Target, a bacterial DNA cytosine methyltransferase (possibly one domain of it): MKAVELYAGAGGMSLGLRRAGFDVIRAYDHMQCAVDIYNRNIGYHAVLADLGDIASIAPEISKLRPDLIVGGPPCQDFSSAGARVEGERANHTKIFAVYVCAAAPEWFLMENVRRAQNSAAWAEARQMLVNAGYGLTQL

Starting binder, a nanobody: EVQLVESGGGLVQPGGSLRLSCVGSGRTDDIFVWGWYRQAPGQEPEFLARIAWNGRIYYADSVKGRFTISRDLAKSTVYLQMDYLKPEDTAVYYCNALGARTISYAWGQGTQVTVSS

This is the structural model for those sequences.
Amino acid sequence: MKAVELYAGAGGMSLGLRRAGFDVIRAYDHMQCAVDIYNRNIGYHAVLADLGDIASIAPEISKLRPDLIVGGPPCQDFSSAGARVEGERANHTKIFAVYVCAAAPEWFLMENVRRAQNSAAWAEARQMLVNAGYGLTQL
Amino acid sequence: EVQLVESGGGLVQPGGSLRLSCVGSGRTDDIFVWGWYRQAPGQEPEFLARIAWNGRIYYADSVKGRFTISRDLAKSTVYLQMDYLKPEDTAVYYCNALGARTISYAWGQGTQVTVSS
């Protein structure tokens, strides 16, 4: 069962997935240090990427035809200096949903769904997933 | 930015068939998912089928085996073949498309399907 991880960091979730019997075939993170640590310790399938570049990255993920997409998009990444950058924070939650819809895996797991439940971005992301026919289980 | 127009609706007898078309115009290169929905009066919208960019298809259980989604990317068109129609299939049918840049769905105006003797 093939998995792709978004916002992978240094690879803690990927280790858990591997122990559960998933084949993590690709991981994405925008921090070079995280990608380097992942590739050193987990496997050489982490890719440095800004996941906001949907037009460039979504076709790649879709061609992998993953059975599972996992990730924890940042739900509170607005800065004090840009206190009104709600759209950027909103975009990453919705961006995760777009990747799921585009690649159409059988399963997805979004970390921190509970913390994001009251945001407009989560409401829109949830609707995107429901509109694509996914059943949702919240923990 | 993307405009969708449904066609092919109409009146049909129970057991009959219809083929709906949904033609996209504008920024159709931005579309990653096409889908079909329906809404009967007084009811919530119902997901029917979707086809993703990579060709993966999902159907709602209520229509699986009777409805078939397909697409023609060169024409920016998605289809819904509906067979063995029942009175319960009476509804306005909508297509939608998820655009990568807008991170939102575009919706068509809908086409009426009526299944009645």
């Amino acid at each position: 069962m093939k998995a792709v991880e978004l916002y992978a960091g240094a690879g803690g979730m990927s280790l858990g997935l591997r122990r559960a019997g998933f084949d993590v075939i690709r991981a994405y993170d925008h921090m070079q240090c995280a990608v380097d640590i992942y590739n050193r310790n987990i496997g050489y399938h982490a890719v440095l990427a800004d996941l906001g570049d949907i037009a460039s990255i979504a076709p790649e993920i879709s061609k992998l035809r993953p059975d599972l997409i996992v990730g924890g998009p940042p739900c509170q990444d607005f800065s004090s200096a840009g206190a009104r950058v709600e759209g950027e924070r909103a975009n990453h939650t919705k961006i995760f949903a777009v990747y799921v819809c585009a690649a159409a895996p059988e399963w997805f797991l979004m970390e921190n769904v509970r913390r994001a439940q009251n945001s407009a971005a989560w409401a829109e992301a949830r609707q995107m997933l429901v509109n694509a026919g996914y059943g949702l289980t919240q923990l | 930015e993307v405009q969708l127009v449904e066609s092919g609706g109409g009146l049909v007898q129970p057991g009959g068939s219809l083929r709906l078309s949904c033609v996209g115009s504008g920024r159709t290169d931005d579309i990653f998912v096409w889908g079909w929905y329906r809404q009967a009066p007084g009811q919530e919208p119902e997901f029917l089928a979707r086809i993703a960019w990579n060709g993966r298809i999902y159907y709602a259980d209520s229509v699986k085996g009777r409805f078939t989604i397909s697409r023609d990317l060169a024409k920016s068109t998605v289809y819904l073949q509906m067979d063995y129609l029942k009175p319960e299939d009476t509804a306005v049918y909508y297509c939608n498309a998820l655009g990568a840049r807008t991170i939102s769905y575009a919706w068509g105006q809908g086409t009426q399907v009526t299944v009645s003797s």

The site spans several target helices and adjoining loops. The nanobody's CDR1 and CDR3 loops cover a largely nonpolar patch including target Ile54, Val98, Cys101 and Met128. CDR2 lies near target Ser62 and Arg65, while the framework meets target Asn131 to Gly133. Numbering is sequential along each chain, with no antibody scheme. All structures and outcomes here are computed predictions, not assay measurements. The best design so far is called the reference.

Problem 1. In CDR2, Trp53 rests on target Pro59, Ser62 and Lys63, while Arg56 hydrogen-bonds to the backbone around target Arg65 and Ala104. Is W53Y with R56S beneficial, detrimental or neutral?

Solution. Beneficial, by prediction, so both changes enter the reference. Tyr53 trades target Lys63 for Ala102, adding a backbone hydrogen bond. Ser56 makes little contact, but removing a positive charge beside target Arg65 may relieve repulsion.

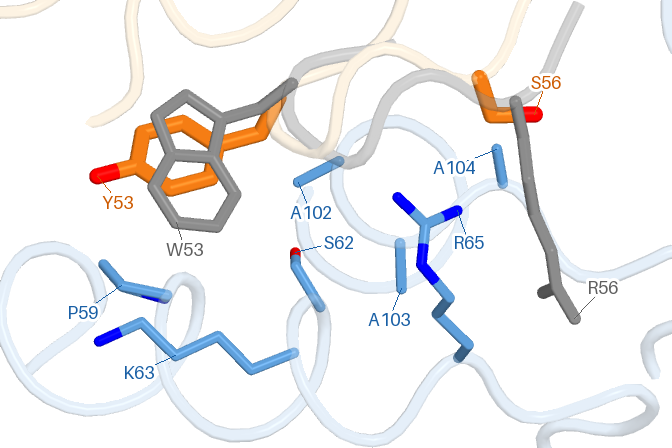
W53Y and R56S near target Pro59, Arg65 and Ala102, with old side chains gray, new ones orange and target residues blue. The close-ups each come from a single predicted structure, whose polar contacts are dashed; the description keeps to bonds found in a majority of the models.

Problem 2. Binder Val33 touches target Cys101, Arg50 bonds to the backbone of target Ala132, and Arg101 grazes target Ala55. What is expected of V33I, R50F and R101N together?

Solution. Binding is likely much impaired, and no reliable complex emerges. Phenylalanine cannot supply arginine's hydrogen bond, one possible cause.

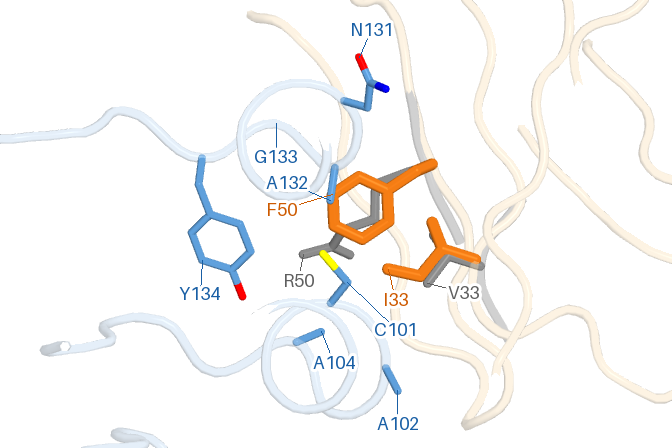
R50F and V33I, overlaid on the reference pose, near target Cys101 and Ala132.

Problem 3. In CDR2, Asn54 bonds to the backbone of target Ser62 and Ala103, and Tyr58 leans on target Gly133. Would N54V with Y58Q leave binding unaffected?

Solution. No, predicted binding drops sharply. Val54 still touches target Ser62 but loses both bonds, which its nonpolar side chain cannot make. That probably matters, although Gln58 also makes only faint contact.

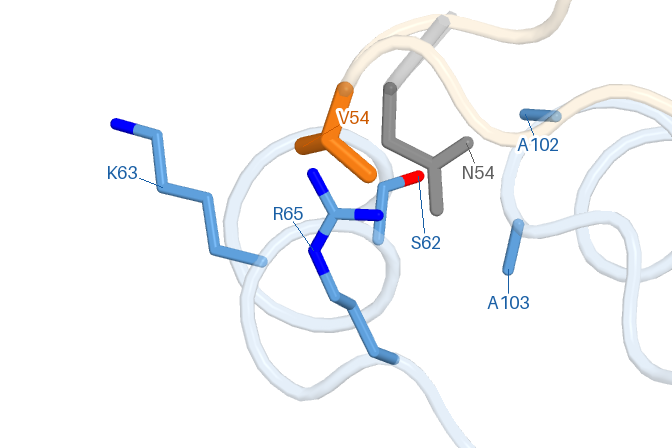
N54V beside target Ser62, Arg65 and Ala103.

Problem 4. CDR1's Phe32 covers target Ala58, Pro59 and Ala102. CDR3's Tyr105 lies against target Met128 and Asn131, bonding to the former's backbone. Is F32P with Y105R likely to strengthen binding?

Solution. No, it probably weakens it greatly. The binder cannot be placed with confidence, perhaps because two aromatic packing surfaces disappear at once.

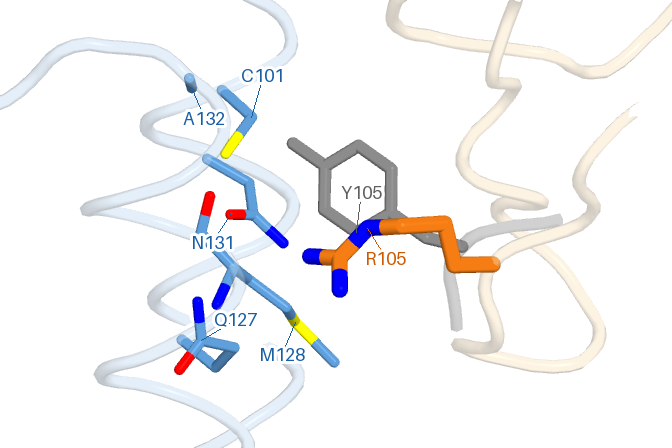
Y105R near target Met128 and Asn131.

Problem 5. Binder Ser56 and Asn96 only brush target Ala104 and Asn131, respectively, while Tyr105 holds target Met128. Which label suits S56T, N96D and Y105G: beneficial, detrimental or neutral?

Solution. Strongly detrimental, as modelled. Thr56 settles on target Ala104 and Asp96 stays peripheral, but Gly105 keeps no lasting contact. The missing ring is the likeliest cause.

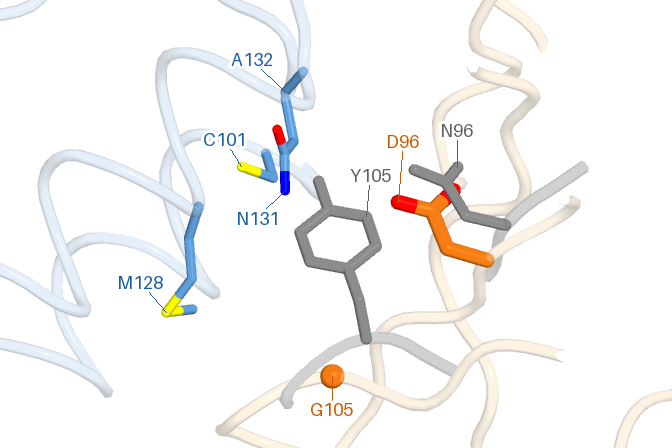
Y105G and N96D near target Met128 and Asn131.

Problem 6. CDR3's Ile103 sits among target Ile54, Lys94, Val98 and Met128. Binder Asn54 bonds to target backbone, and Asn96 skims target Asn131. How should N54Y, N96I and I103Y compare with the reference?

Solution. Binding is likely impaired. Tyr103 exchanges target Met128 for Ile95, and Ile96 remains marginal. Tyr54 gives up the backbone bonds, a plausible source of the loss.

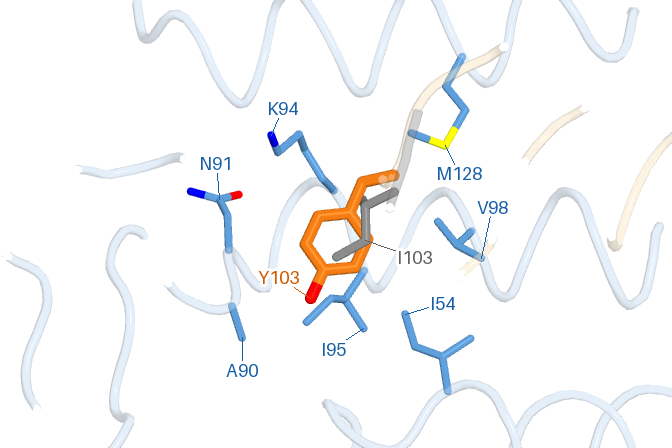
I103Y among target Ile54, Lys94 and Val98.

Problem 7. Binder Arg50 bonds to target Ala132, and CDR3's Leu98 rests on target Val98 and Cys101. Is it true that R50K with L98I would leave binding unchanged?

Solution. No, computed binding falls steeply, with no dependable pose. Similar chemistry need not mean similar fit: lysine has fewer hydrogen-bonding options than arginine, and isoleucine branches closer to the backbone than leucine. Either could be responsible.

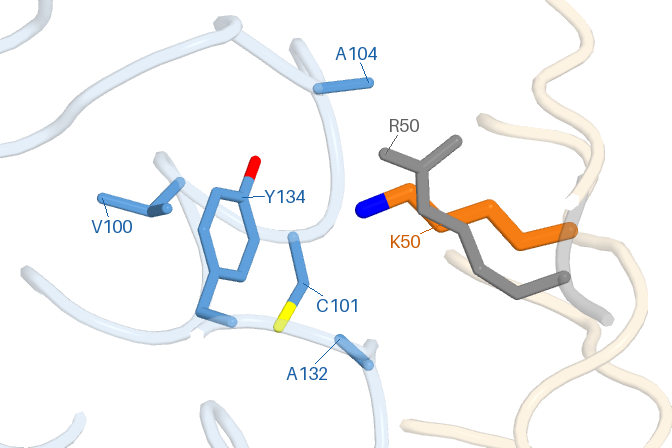
R50K near target Ala132 and Tyr134.

Problem 8. Binder Tyr53 contacts target Pro59, Ser62 and Ala102, and Ile103 covers the patch around target Val98. Are Y53W and I103P likely to improve binding?

Solution. No, they probably weaken it severely, leaving the pose uncertain. The starting design docks with Trp53, so suspicion falls more on proline, which may distort CDR3.

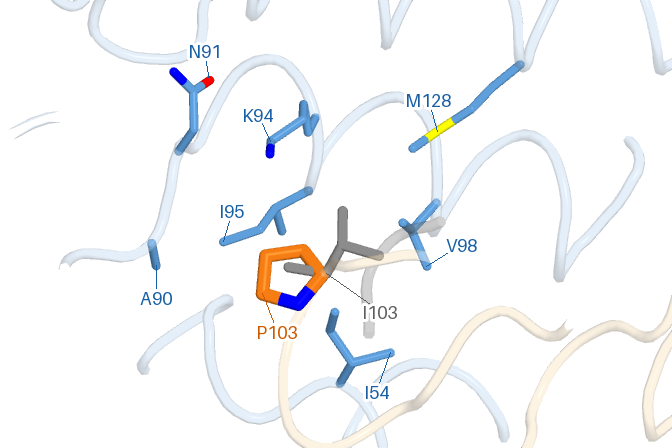
I103P near target Lys94, Val98 and Met128.

Problem 9. Binder Leu98 and Ile103 both touch target Val98. Is swapping them, L98I with I103L, beneficial, detrimental or neutral?

Solution. Highly detrimental in the prediction, with no convincing complex. L98I is shared with trial 7, suggesting that early branching fits poorly there, though neither trial isolates it.

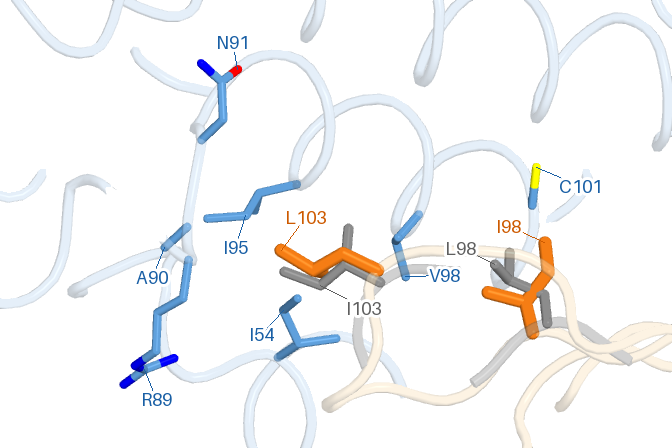
L98I and I103L near target Ile54, Val98 and Cys101.

Problem 10. Binder Tyr53 and Asn54 bond to the backbone of target Ala102 and Ala103, respectively. What outcome is expected for Y53W with N54S?

Solution. Binding is likely far below the reference. Trp53 returns to target Lys63, while Ser54 touches only target Ser62. Serine is polar but may be too short to reproduce asparagine's bonds.

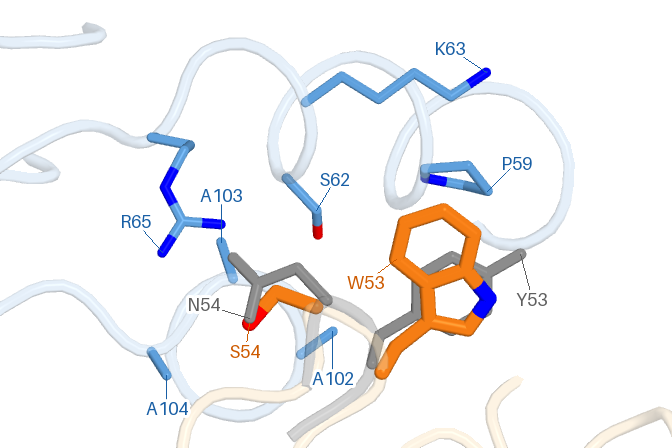
Y53W and N54S near target Ser62, Lys63 and Ala103.

Problem 11. Binder Tyr53 lies on target Pro59, Ser62 and Ala102, and Tyr105 on target Met128 and Asn131. Would binding be unaffected by Y53L with Y105W?

Solution. No, predicted binding rises, and this becomes the reference. Leu53 preserves tyrosine's contacts, so a ring seems unnecessary there. Trp105 retains the backbone bond to target Met128 and also reaches target Ala132. Its larger ring plausibly adds packing while still donating a hydrogen bond.

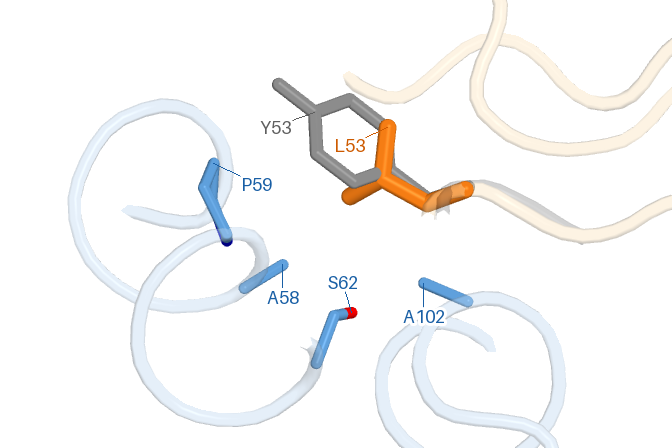
Y53L beside target Pro59, Ser62 and Ala102.

Problem 12. Binder Leu53 touches target Pro59, Ser62 and Ala102, Asn54 bonds to nearby target backbone, and Ser56 grazes target Ala104. Are L53V, N54I and S56D likely to strengthen binding?

Solution. No, they probably weaken it considerably. Asp56 forms a salt bridge with target Arg65, but Val53 keeps only target Ala102 and Ile54 loses the hydrogen bonds. The charge pair apparently cannot compensate.

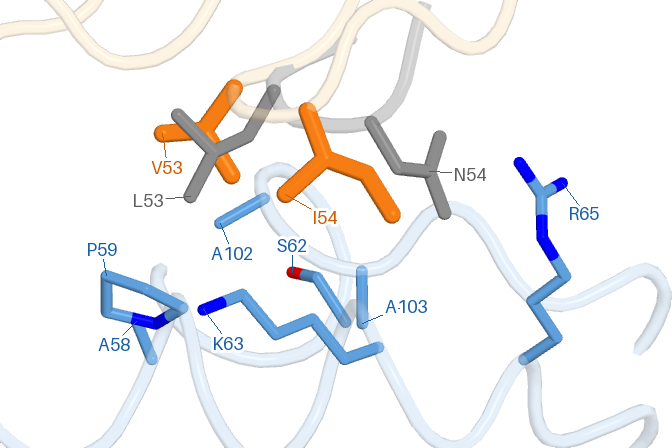
L53V and N54I near target Ser62 and Ala102.

Problem 13. Binder Gly55 has no stable contact, while Ile103 meets target Ile54, Lys94, Val98 and Met128. Is G55E with I103E beneficial, detrimental or neutral?

Solution. Predicted to be about neutral, so the reference stands. Glu55 stays unengaged. Glu103 loses target Met128 but keeps the other contacts and forms a salt bridge with target Arg84, possibly an even trade.

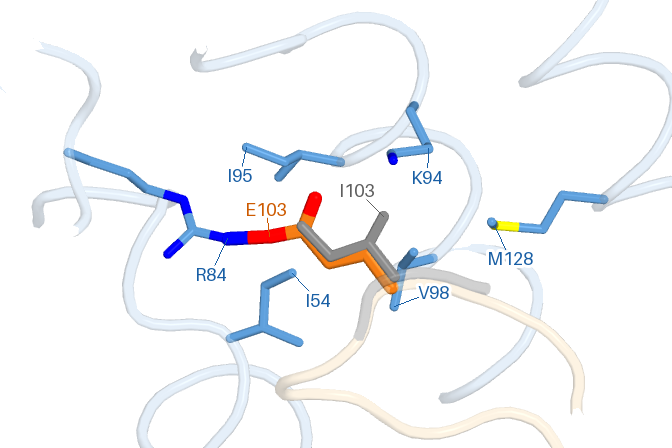
I103E near target Arg84, Lys94 and Val98.

Problem 14. Binder Leu53 rests against target Ala102 and Ile103 against the target's Val98 patch, while Thr102 has no steady partner. How should L53W, T102S and I103G fare?

Solution. Binding is likely impaired relative to the reference. Trp53 leaves target Ala102, Ser102 remains free, and Gly103 offers only a backbone bond to target Lys94. Lost packing probably contributes.

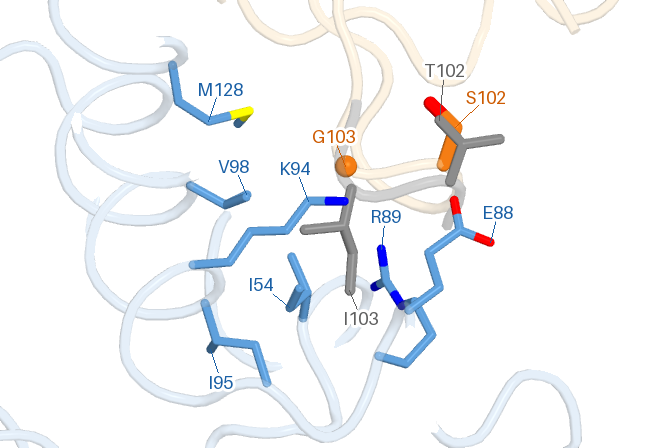
I103G and T102S near target Lys94 and Val98.

Problem 15. Binder Tyr58 now only skims target Gly133, and Arg101 has no persistent contact. Would Y58D with R101T leave binding unaffected?

Solution. Yes, predicted binding is essentially the same, and neither change is kept. Asp58 finds no partner and Thr101 just brushes target Ala55, suggesting that both positions are peripheral.

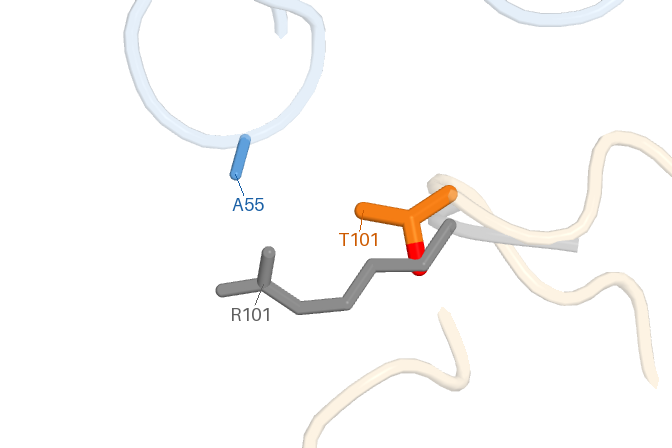
R101T beside target Ala55.

Problem 16. Binder Ser56 lightly touches target Ala104, and Trp105 covers target Met128, Asn131 and Ala132. Is S56E with W105D likely to tighten binding?

Solution. No, it probably weakens it greatly. Glu56 pairs with target Arg65, but Asp105 holds only target Asn131. As in trial 5, losing the ring appears costly.

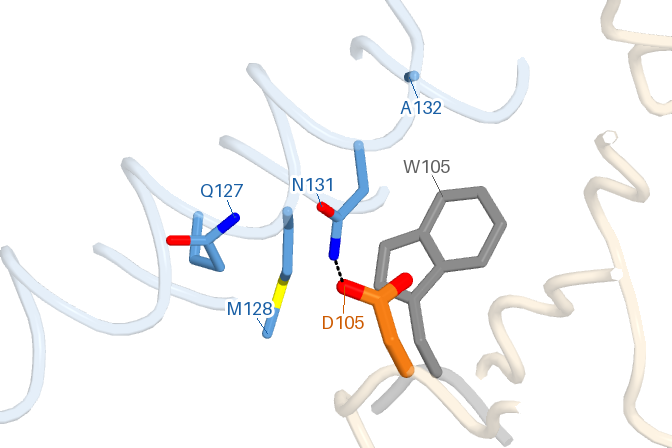
W105D near target Met128, Asn131 and Ala132.

Problem 17. Binder Asn54 bonds to target Ser62 and Ala103, while Ile103 and Trp105 share target Met128. Are N54Y, I103F and W105Q together beneficial, detrimental or neutral?

Solution. Severely detrimental, by computation. No trustworthy pose is available to explain why, but earlier trials point toward the loss of Asn54 and Trp105.

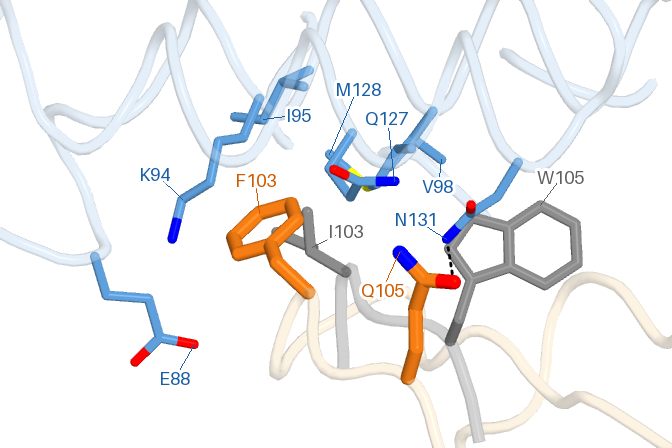
I103F and W105Q near target Val98, Met128 and Asn131.

Problem 18. In CDR3, Leu98 touches target Val98 and Cys101, Ala100 grazes target Ile54, and Ile103 spans target Ile54, Lys94, Val98 and Met128. What is expected of L98F, A100L and I103E?

Solution. Binding is likely improved, and all three changes are kept. Phe98 extends to target Ala102 and Met128, Leu100 covers target Ile54, Ala58 and Pro59, and Glu103 forms a salt bridge with target Lys94. Since I103E was part of a neutral trial, fuller nonpolar packing may explain the gain, though no change is isolated.

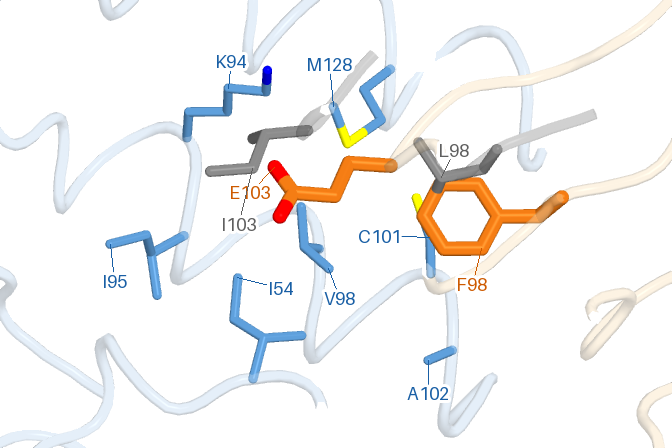
L98F and I103E among target Lys94, Val98 and Met128.

The best design carries W53L, R56S, L98F, A100L, I103E and Y105W. It has a confidently modelled interface and is predicted to bind far better than the start.

Final sequence: EVQLVESGGGLVQPGGSLRLSCVGSGRTDDIFVWGWYRQAPGQEPEFLARIALNGSIYYADSVKGRFTISRDLAKSTVYLQMDYLKPEDTAVYYCNAFGLRTESWAWGQGTQVTVSS

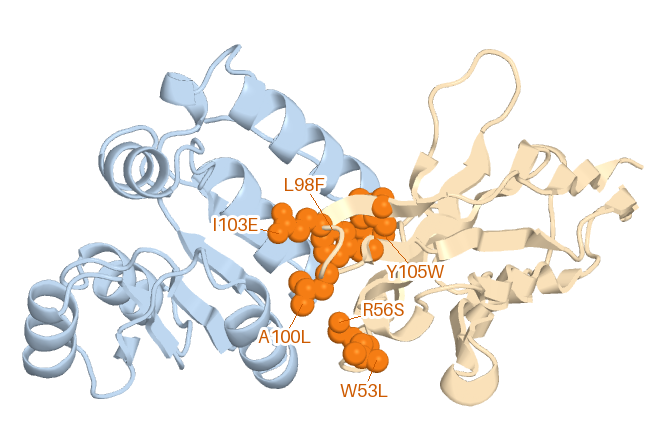
The whole final complex, with the target pale blue, the binder pale orange and side chains that differ from the start as orange spheres.

For this target, the predictions favor broad nonpolar coverage of the helices, bordered by hydrogen bonds to the target's backbone. Binder Phe32, Phe98 and Leu100 supply much of the coverage, and position 105 suits an aromatic hydrogen-bond donor such as tryptophan against target Met128. Binder Asn54, Arg50 and framework Tyr37 supply backbone bonds, while framework Phe47 rests on target Ala132 and Gly133. The favored designs have leucine or tyrosine at binder position 53, serine at 56, and either isoleucine at 103 or a glutamate that can reach a positive target residue.

Because changes come in groups, the cautions are inferences. The predictions disfavor replacing binder Asn54 or Arg50, removing the ring at 105, and placing tryptophan at 53, isoleucine at 98, or proline or glycine at 103. A salt bridge to target Arg65 is not expected to repay lost packing or backbone hydrogen bonds.